Client: My target is a pyridoxamine 5'-phosphate oxidase N-terminal domain-containing protein from Actinomycetota, and my binder is a nanobody.

Target: MTSTDHPTIPIPTDIRALLDAPNYVHLSTLRADGSPRNQVVWVGLEGDHVLVCTADWSWKAKDMRRDPRVGLSVVDMADPYRMATLKGRVVEKRRDKDCRYMDPISVKYTNLSFPSRGPDRICFVIAIERAVQHTLGFVHNPS

Starting nanobody: DVQLVESGGGLVQPGGSLRLSCAASESLEDILVMAWYRQGPGEQRELVAVIELGGTTTYADSVKGRFTISRDNAKNMVYLLMSNLRPEDTAVYYCNRYGLGPWGQGTQVTVSS

Predicted complex (target, then binder):
């Protein structure tokens, strides 16, 4: 019997590289009835935590405020057979009125600061509980 | 900058009880997951109990049925009620935002006959 049955983990180096690069991330959240919702998001990293910054009125924000359990998946845009899946848990909600957290994320994806500001801007801090990287042997060559 | 201050530790006999307290410097309503950890001499810090904002709790197998985590969001407090204490429960106990630093000083619990 171990006392660490539900530990958070450091993000593995190869998965950190996928999340640190400007790949789109698929975020799974839980609706009030427990059914899944999926949305494509930008992410940032703060240590071994993933940041998702969004409007407080969005569906994903409502889900995460109610139930902290989330899933993440990412595919490398340069090699779509290089991918990762993660299990996480939202540990904190932060105000981001001035886009302190969103601006570095926006710059990562677009080389521009985020165009929208105000009290509706928030960020969720996600601890990672499990992460698995996959690289498949296919060559992506669609006709 | 959330500061967390643990208190309520002490020396107790096997079979005894203690209630640990954790005071947060900011509102717990934005902290969706709070947890208690413990660290025995020469050991790694280990997760003991978790409580989510909505009240869902999870316990390490070694303490299940003996420990109860609770939170009082109005008072910005998290508690750990420890019952039927055993010598192996001896450790420094910490509360934390599910591993999101910083860590407090902790509170010592010693179970000795």
């Amino acid at each position: 019997m171990t006392s660490t049955d539900h530990p958070t983990i450091p993000i593995p180096t190869d998965i950190r590289a996928l999340l640190d690069a400007p790949n789109y991330v698929h975020l799974s959240t839980l609706r009030a009835d427990g059914s899944p919702r999926n949305q494509v998001v930008w992410v940032g990293l703060e240590g071994d935590h993933v940041l998702v910054c969004t409007a407080d009125w969005s569906w994903k924000a409502k889900d995460m405020r109610r139930d902290p359990r989330v899933g993440l998946s990412v595919v490398d845009m340069a090699d779509p057979y290089r991918m990762a899946t993660l299990k996480g848990r939202v540990v904190e909600k932060r105000r981001d009125k001035d886009c302190r957290y969103m601006d570095p994320i926006s710059v990562k994806y677009t080389n521009l600061s985020f165009p929208s500001r105000g009290p509706d801007r928030i960020c969720f801090v996600i601890a990672i509980e499990r992460a698995v990287q996959h690289t498949l042997g296919f060559v992506h060559n669609p006709s | 900058d959330v500061q967390l201050v643990e208190s309520g530790g002490g020396l107790v006999q096997p079979g005894g009880s203690l209630r640990l307290s954790c005071a947060a410097s900011e509102s717990l309503e934005d902290i969706l997951v709070m947890a208690w950890y413990r660290q025995g001499p020469g050991e790694q810090r280990e997760l003991v109990a978790v409580i989510e904002l909505g009240g869902t709790t999870t316990y390490a197998d070694s303490v299940k049925g003996r420990f109860t985590i609770s939170r009082d969001n109005a008072k910005n407090m998290v508690y750990l009620l420890m019952s039927n204490l055993r010598p192996e429960d001896t450790a420094v106990y910490y509360c934390n935002r599910y591993g999101l630093g910083p860590w407090g000083q902790g509170t010592q619990v010693t179970v000795s006959s």

How does it sit?

Consultant: All structures and binding changes here are computed predictions, not laboratory measurements. Numbering runs sequentially along each chain, without an antibody scheme.

The nanobody's CDR1 lies along the target strand spanning R89 to R95. Binder L32 and D30 make backbone hydrogen bonds with target V91 and K93, and V33 rests against target P68 and R89. Three salt bridges join binder to target: D30 with R95, E52 with R89, and R97 with E92. In CDR3, Y98 hydrogen-bonds to target E129 and the H6 backbone, while L100 sits against target H49, V91, E92 and V125.

Client: What does E52R plays out as when paired with T58N, that is, E52->R + T58->N?

Consultant: It is predicted to diminish binding sharply, and no reliable pose emerges. Binder E52 in CDR2 pairs with target R89, so arginine would replace attraction with repulsion. That is a plausible cause, although replacing T58, which touches target H6, may contribute.

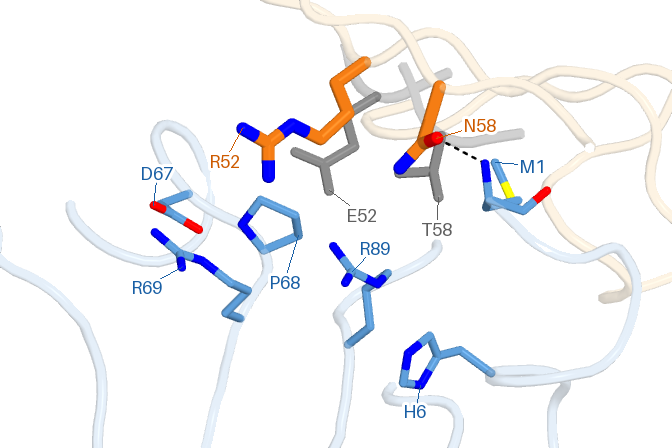
E52->R + T58->N near target H6, P68 and R89, with old side chains gray, new ones orange and target residues blue. Throughout, dashed lines are the polar contacts of just the one model drawn; some don't hold up in repeat predictions, and the text doesn't count them.

Client: And G99->P + L100->A in CDR3?

Consultant: The calculation strongly disfavors it. Binder G99 only grazes target H49, but proline restricts the backbone, and alanine removes most of the leucine that covers target V91 and V125. Either could explain why the mutant has no dependable placement.

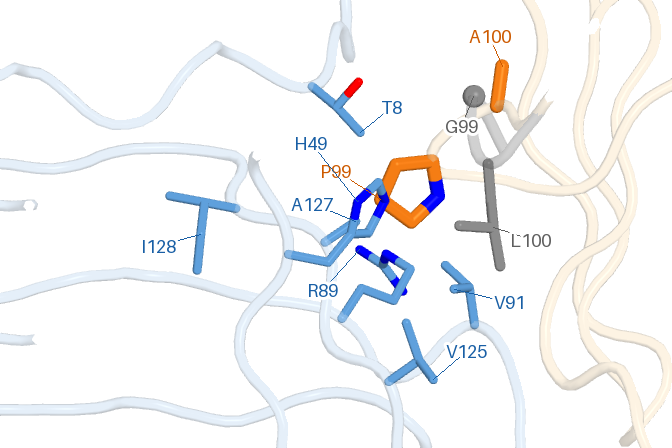
G99->P + L100->A laid onto the earlier pose, near target H49, V91 and V125.

Client: What about V33->L alone?

Consultant: A large loss of binding is predicted, with no convincing pose. Binder V33 fits against target P68 and R89. Leucine is also hydrophobic, but it is longer and branches farther from the backbone, so I infer that shape matters at this position.

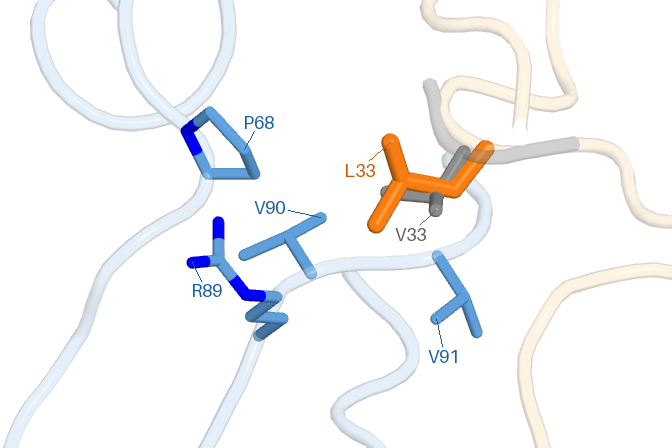
V33->L beside target P68, R89, V90 and V91.

Client: How does G99->Q fare?

Consultant: It is heavily disfavored by the calculation, which leaves the complex unresolved. Glycine's faint contact with target H49 doesn't explain that. The loop may need glycine's flexibility, or may lack room for a side chain, and either reading also fits the proline mutant.

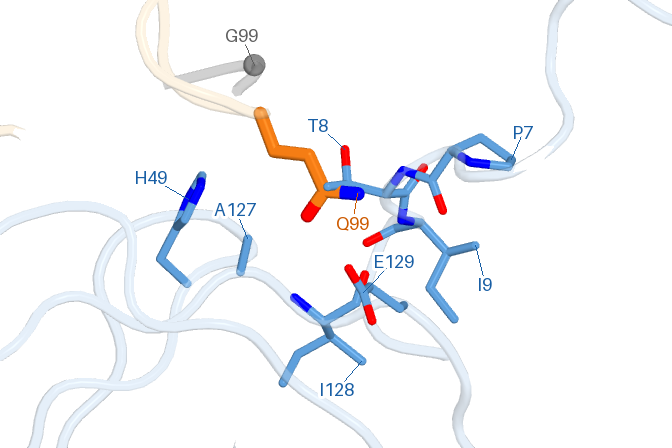
G99->Q laid onto the earlier pose, near target T8, H49 and A127.

Client: Suppose we take Y98->T + L100->T.

Consultant: That is predicted to diminish binding greatly, and the pose becomes uncertain. Besides its hydrogen bonds, binder Y98 lies against target T8, R89, V91 and A127. Threonine probably cannot span that surface, and it offers less hydrophobic cover than L100. Their separate effects are unknown.

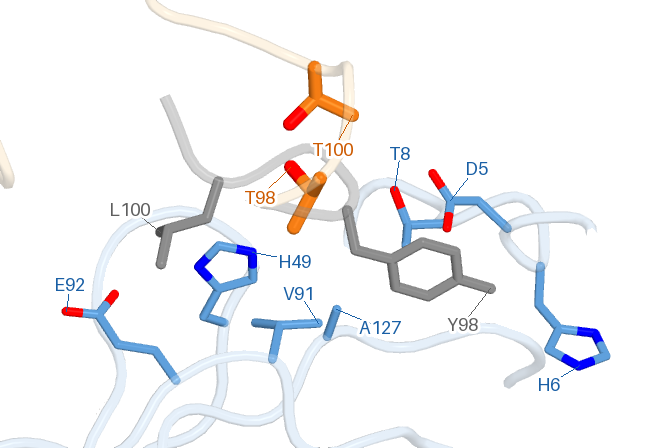
Y98->T + L100->T near target H6, T8, H49 and V91.

Client: What happens with E52->W + L100->Y?

Consultant: The calculation disfavors this by a wide margin and settles on no binding mode. Tryptophan cannot keep the salt bridge to target R89, and tyrosine may crowd the patch that leucine occupies between target H49 and V91.

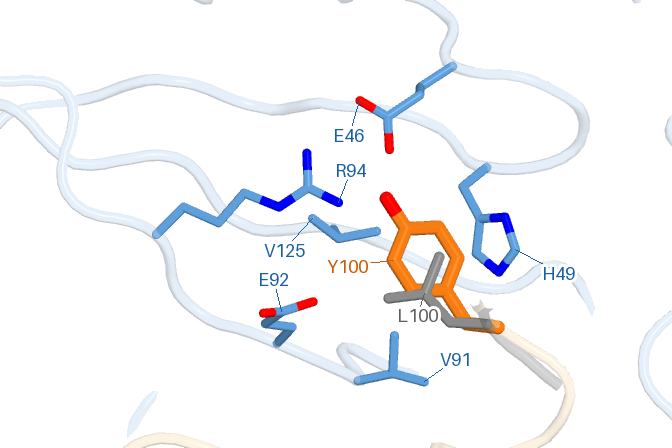
L100->Y laid onto the earlier pose, near target H49, V91, E92 and V125.

Client: And V33->H + L100->I?

Consultant: Predicted binding drops steeply, again without a trustworthy pose. Histidine brings a larger, polar ring to the site by target P68 and R89, where leucine already fares badly. Isoleucine reshapes the contact with target V91 and V125, but I cannot judge it independently.

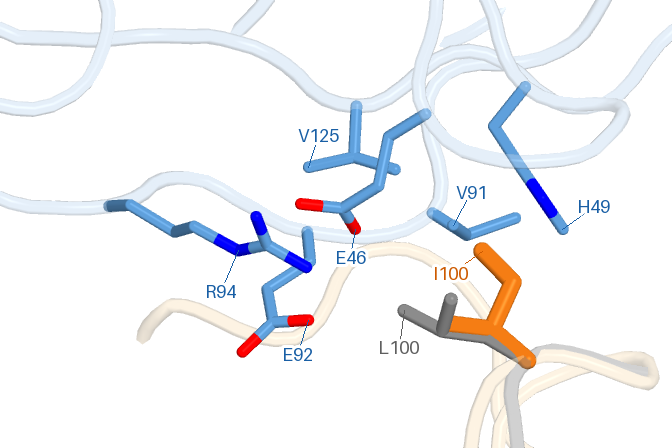
L100->I laid onto the earlier pose, near target H49, V91 and V125.

Client: What do you make of V33->W + Y98->W?

Consultant: It is strongly disfavored, and the calculation cannot place it with confidence. Binder positions 33 and 98 both touch target R89, so two bulky rings could crowd that area. Tryptophan also lacks the tyrosine hydroxyl, the likely partner of target E129.

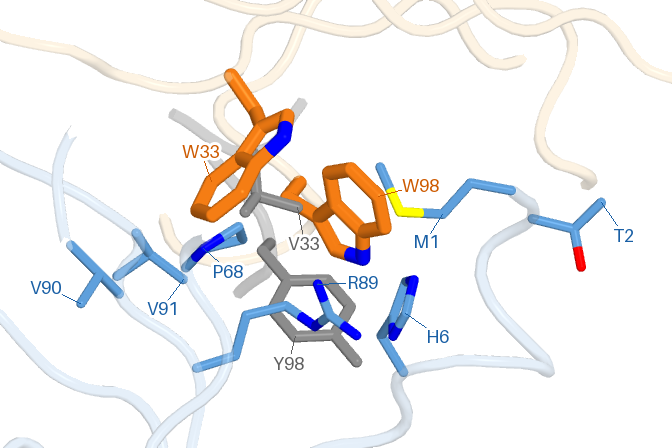
V33->W + Y98->W near target H6, P68, R89 and V91.

Client: How about D30->W + E52->I?

Consultant: This is predicted to diminish binding severely, with no credible pose. It removes the salt bridges to target R95 and R89 together, and this mutant cannot tell us which loss matters. The starting design remains the current lead.

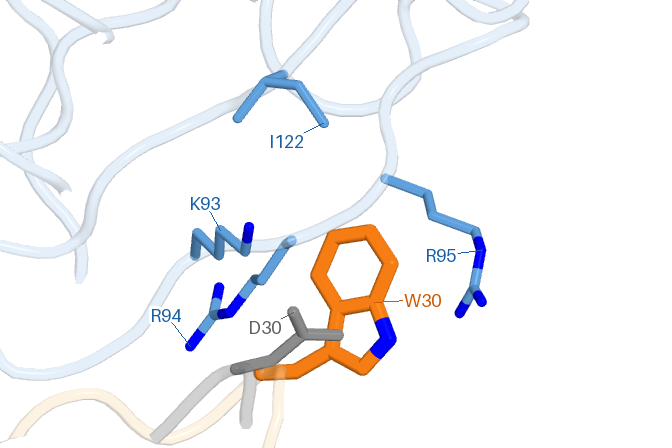
D30->W beside target K93, R94, R95 and I122.

Client: What about L32->I + G54->S?

Consultant: It is predicted to boost binding and becomes the current lead. Binder I32 keeps the backbone bond to target V91 and the contact with E92, while trading R65 and V90 for P68 and F124. Binder V33 gains its own backbone bond to V91. In CDR2, S54 just brushes target R66, where glycine has no lasting contact.

Isoleucine branches at its first side-chain carbon, which suits an extended backbone and may improve pairing with the target strand. Neither mutation is tested alone, though.

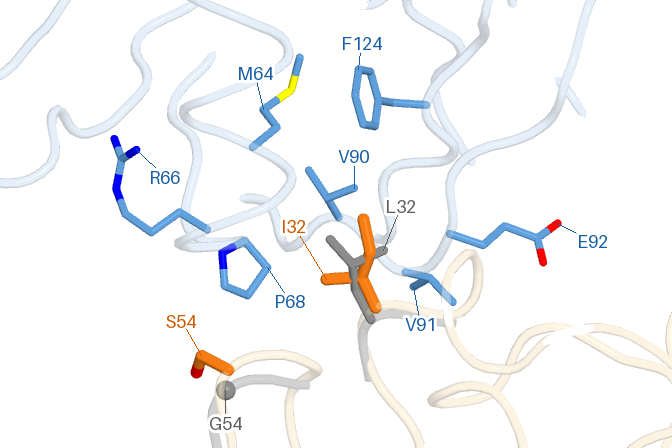
L32->I + G54->S near target R66, P68, V91, E92 and F124.

Client: On that lead, what does D30->W + V33->T do?

Consultant: The calculation favors it, so both mutations join the current lead. Binder D30 gives up its salt bridges, here to target K93 and R95, but W30 keeps the backbone bond to K93 and lies against K93, R94 and R95. Their long side chains offer hydrocarbon surface that suits an aromatic ring.

Binder T33 has less packing than valine, but retains the backbone bond to target V91 and adds a hydrogen bond to the V90 backbone. It is essentially valine's shape with a hydroxyl. Credit stays shared, but the result suggests that E52->I hurts the earlier W30 mutant, although the background differs.

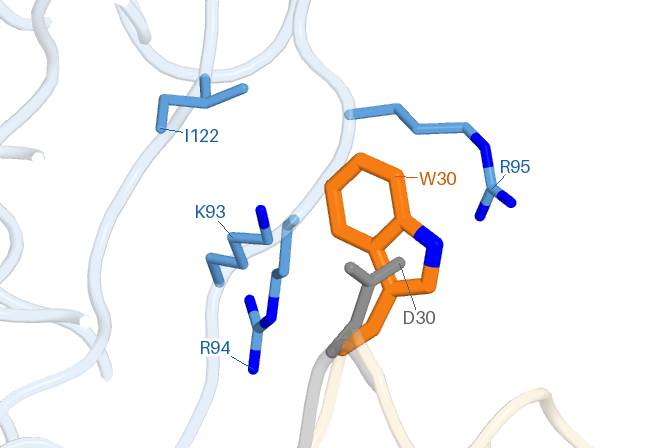
D30->W against target K93, R94, R95 and I122.

Client: And I31->R + Y98->R?

Consultant: A major fall in binding is predicted, and no firm pose remains. Binder I31 only skims target V91 and E92, whereas Y98 now hydrogen-bonds to R89 and E129 and packs against R89 and V91. Arginine at 98 loses the ring and puts positive charge beside R89. I suspect that mutation more, without being able to clear the other.

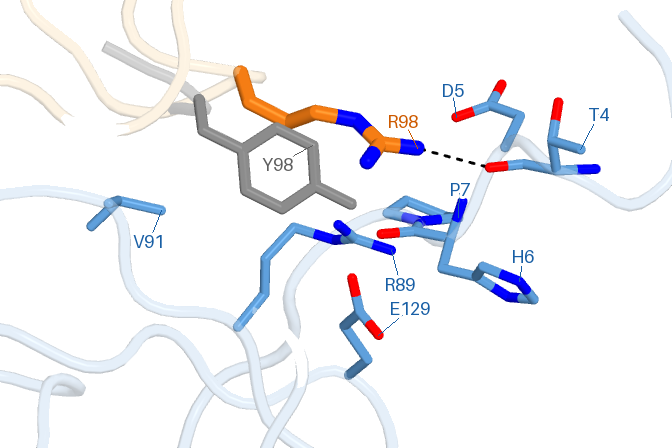
Y98->R near target H6, R89, V91 and E129.

Client: Where does E52->S + R97->P come out?

Consultant: It is predicted to diminish binding, though less drastically. Binder S52 still touches target P68 and avoids glutamate's like-charge encounter with D67, but loses the R89 salt bridge. P97 loses the bridge to target E92 and hardly reaches V91, while I32 slips off P68.

Binder S54 and Y98 gain hydrogen bonds to the backbones of target R66 and H6, and Y98 reaches A127. These apparently cannot compensate, so the current lead stands.

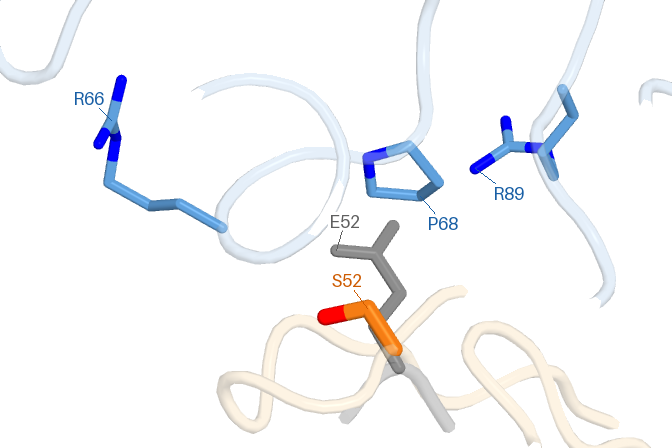
E52->S near target R66, P68 and R89.

Client: What about I31->L?

Consultant: This is favored by the calculation and enters the current lead. Like isoleucine, leucine makes only glancing contact with target V91 and E92. Elsewhere, binder Y98 regains its hydrogen bond to the target H6 backbone and I32 loses contact with P68. The local contacts don't explain the gain, which may reflect a subtle shift in CDR1.

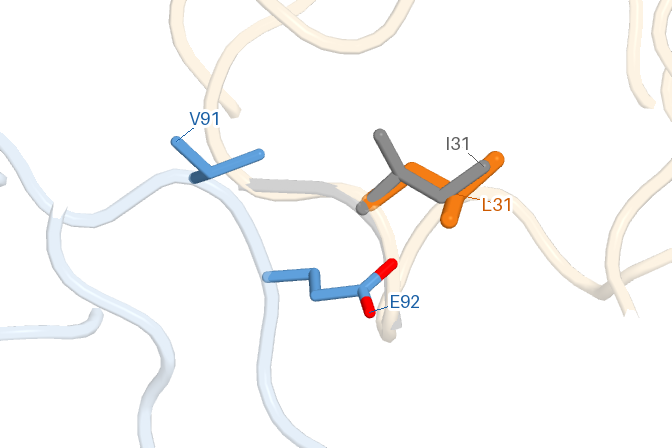
I31->L beside target V91 and E92.

Client: And E26->R + T33->D?

Consultant: The calculation strongly disfavors it and yields no reliable complex. Binder E26 forms a salt bridge with target R95 in the current lead, and arginine would repel that partner. Aspartate at 33 lacks threonine's shape and the hydroxyl that can donate a hydrogen bond to the target V90 backbone. Either could be responsible.

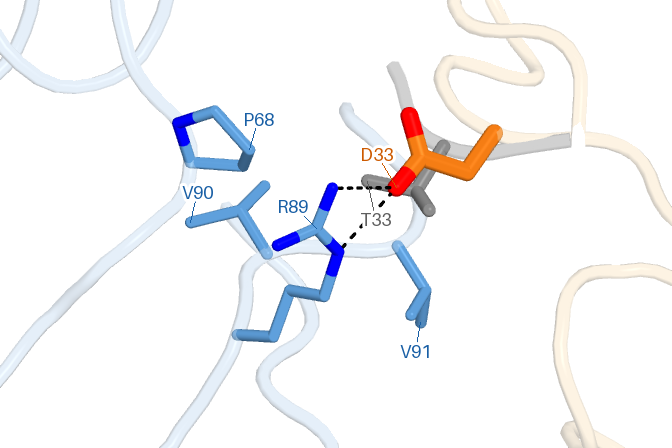
T33->D beside target P68, R89, V90 and V91.

Client: Which design comes out best overall?

Consultant: The one carrying D30->W + I31->L + L32->I + V33->T + G54->S. It is predicted to bind far better than the start, with a confidently modelled interface.

Final nanobody: DVQLVESGGGLVQPGGSLRLSCAASESLEWLITMAWYRQGPGEQRELVAVIELSGTTTYADSVKGRFTISRDNAKNMVYLLMSNLRPEDTAVYYCNRYGLGPWGQGTQVTVSS

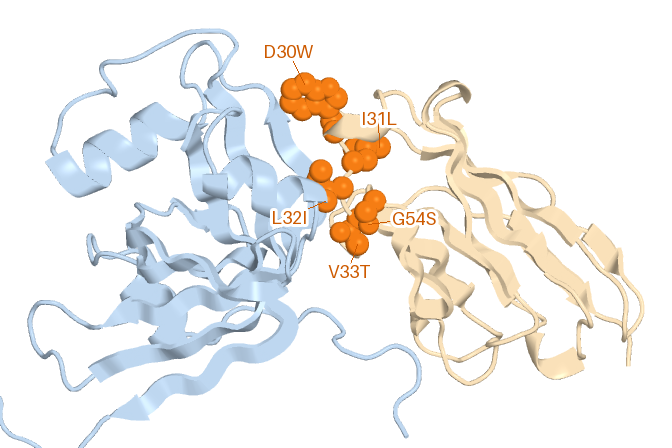
The whole final complex, with the target pale blue, the binder pale orange and side chains that differ from the start as orange spheres.

Client: So what does this target want from a binder?

Consultant: The predictions favor a CDR1 that pairs with the target backbone at V91 and K93. That goes with tryptophan at binder position 30 across target K93 to R95, leucine at 31, isoleucine at 32, and threonine at 33 bonding to V90. In CDR3, they favor keeping Y98 against target R89, V91 and E129, glycine at 99, and leucine at 100 over H49 and V91.

They also favor retaining the charge pairs of binder E26, E52 and R97 with target R95, R89 and E92, although these residues, like Y98 and L100, are only ever changed alongside another. The clearest things to avoid are leucine at 33 and glutamine at 99. Paired mutants also argue against rings or aspartate at 33, proline in CDR3, and positive charge facing the target's arginines.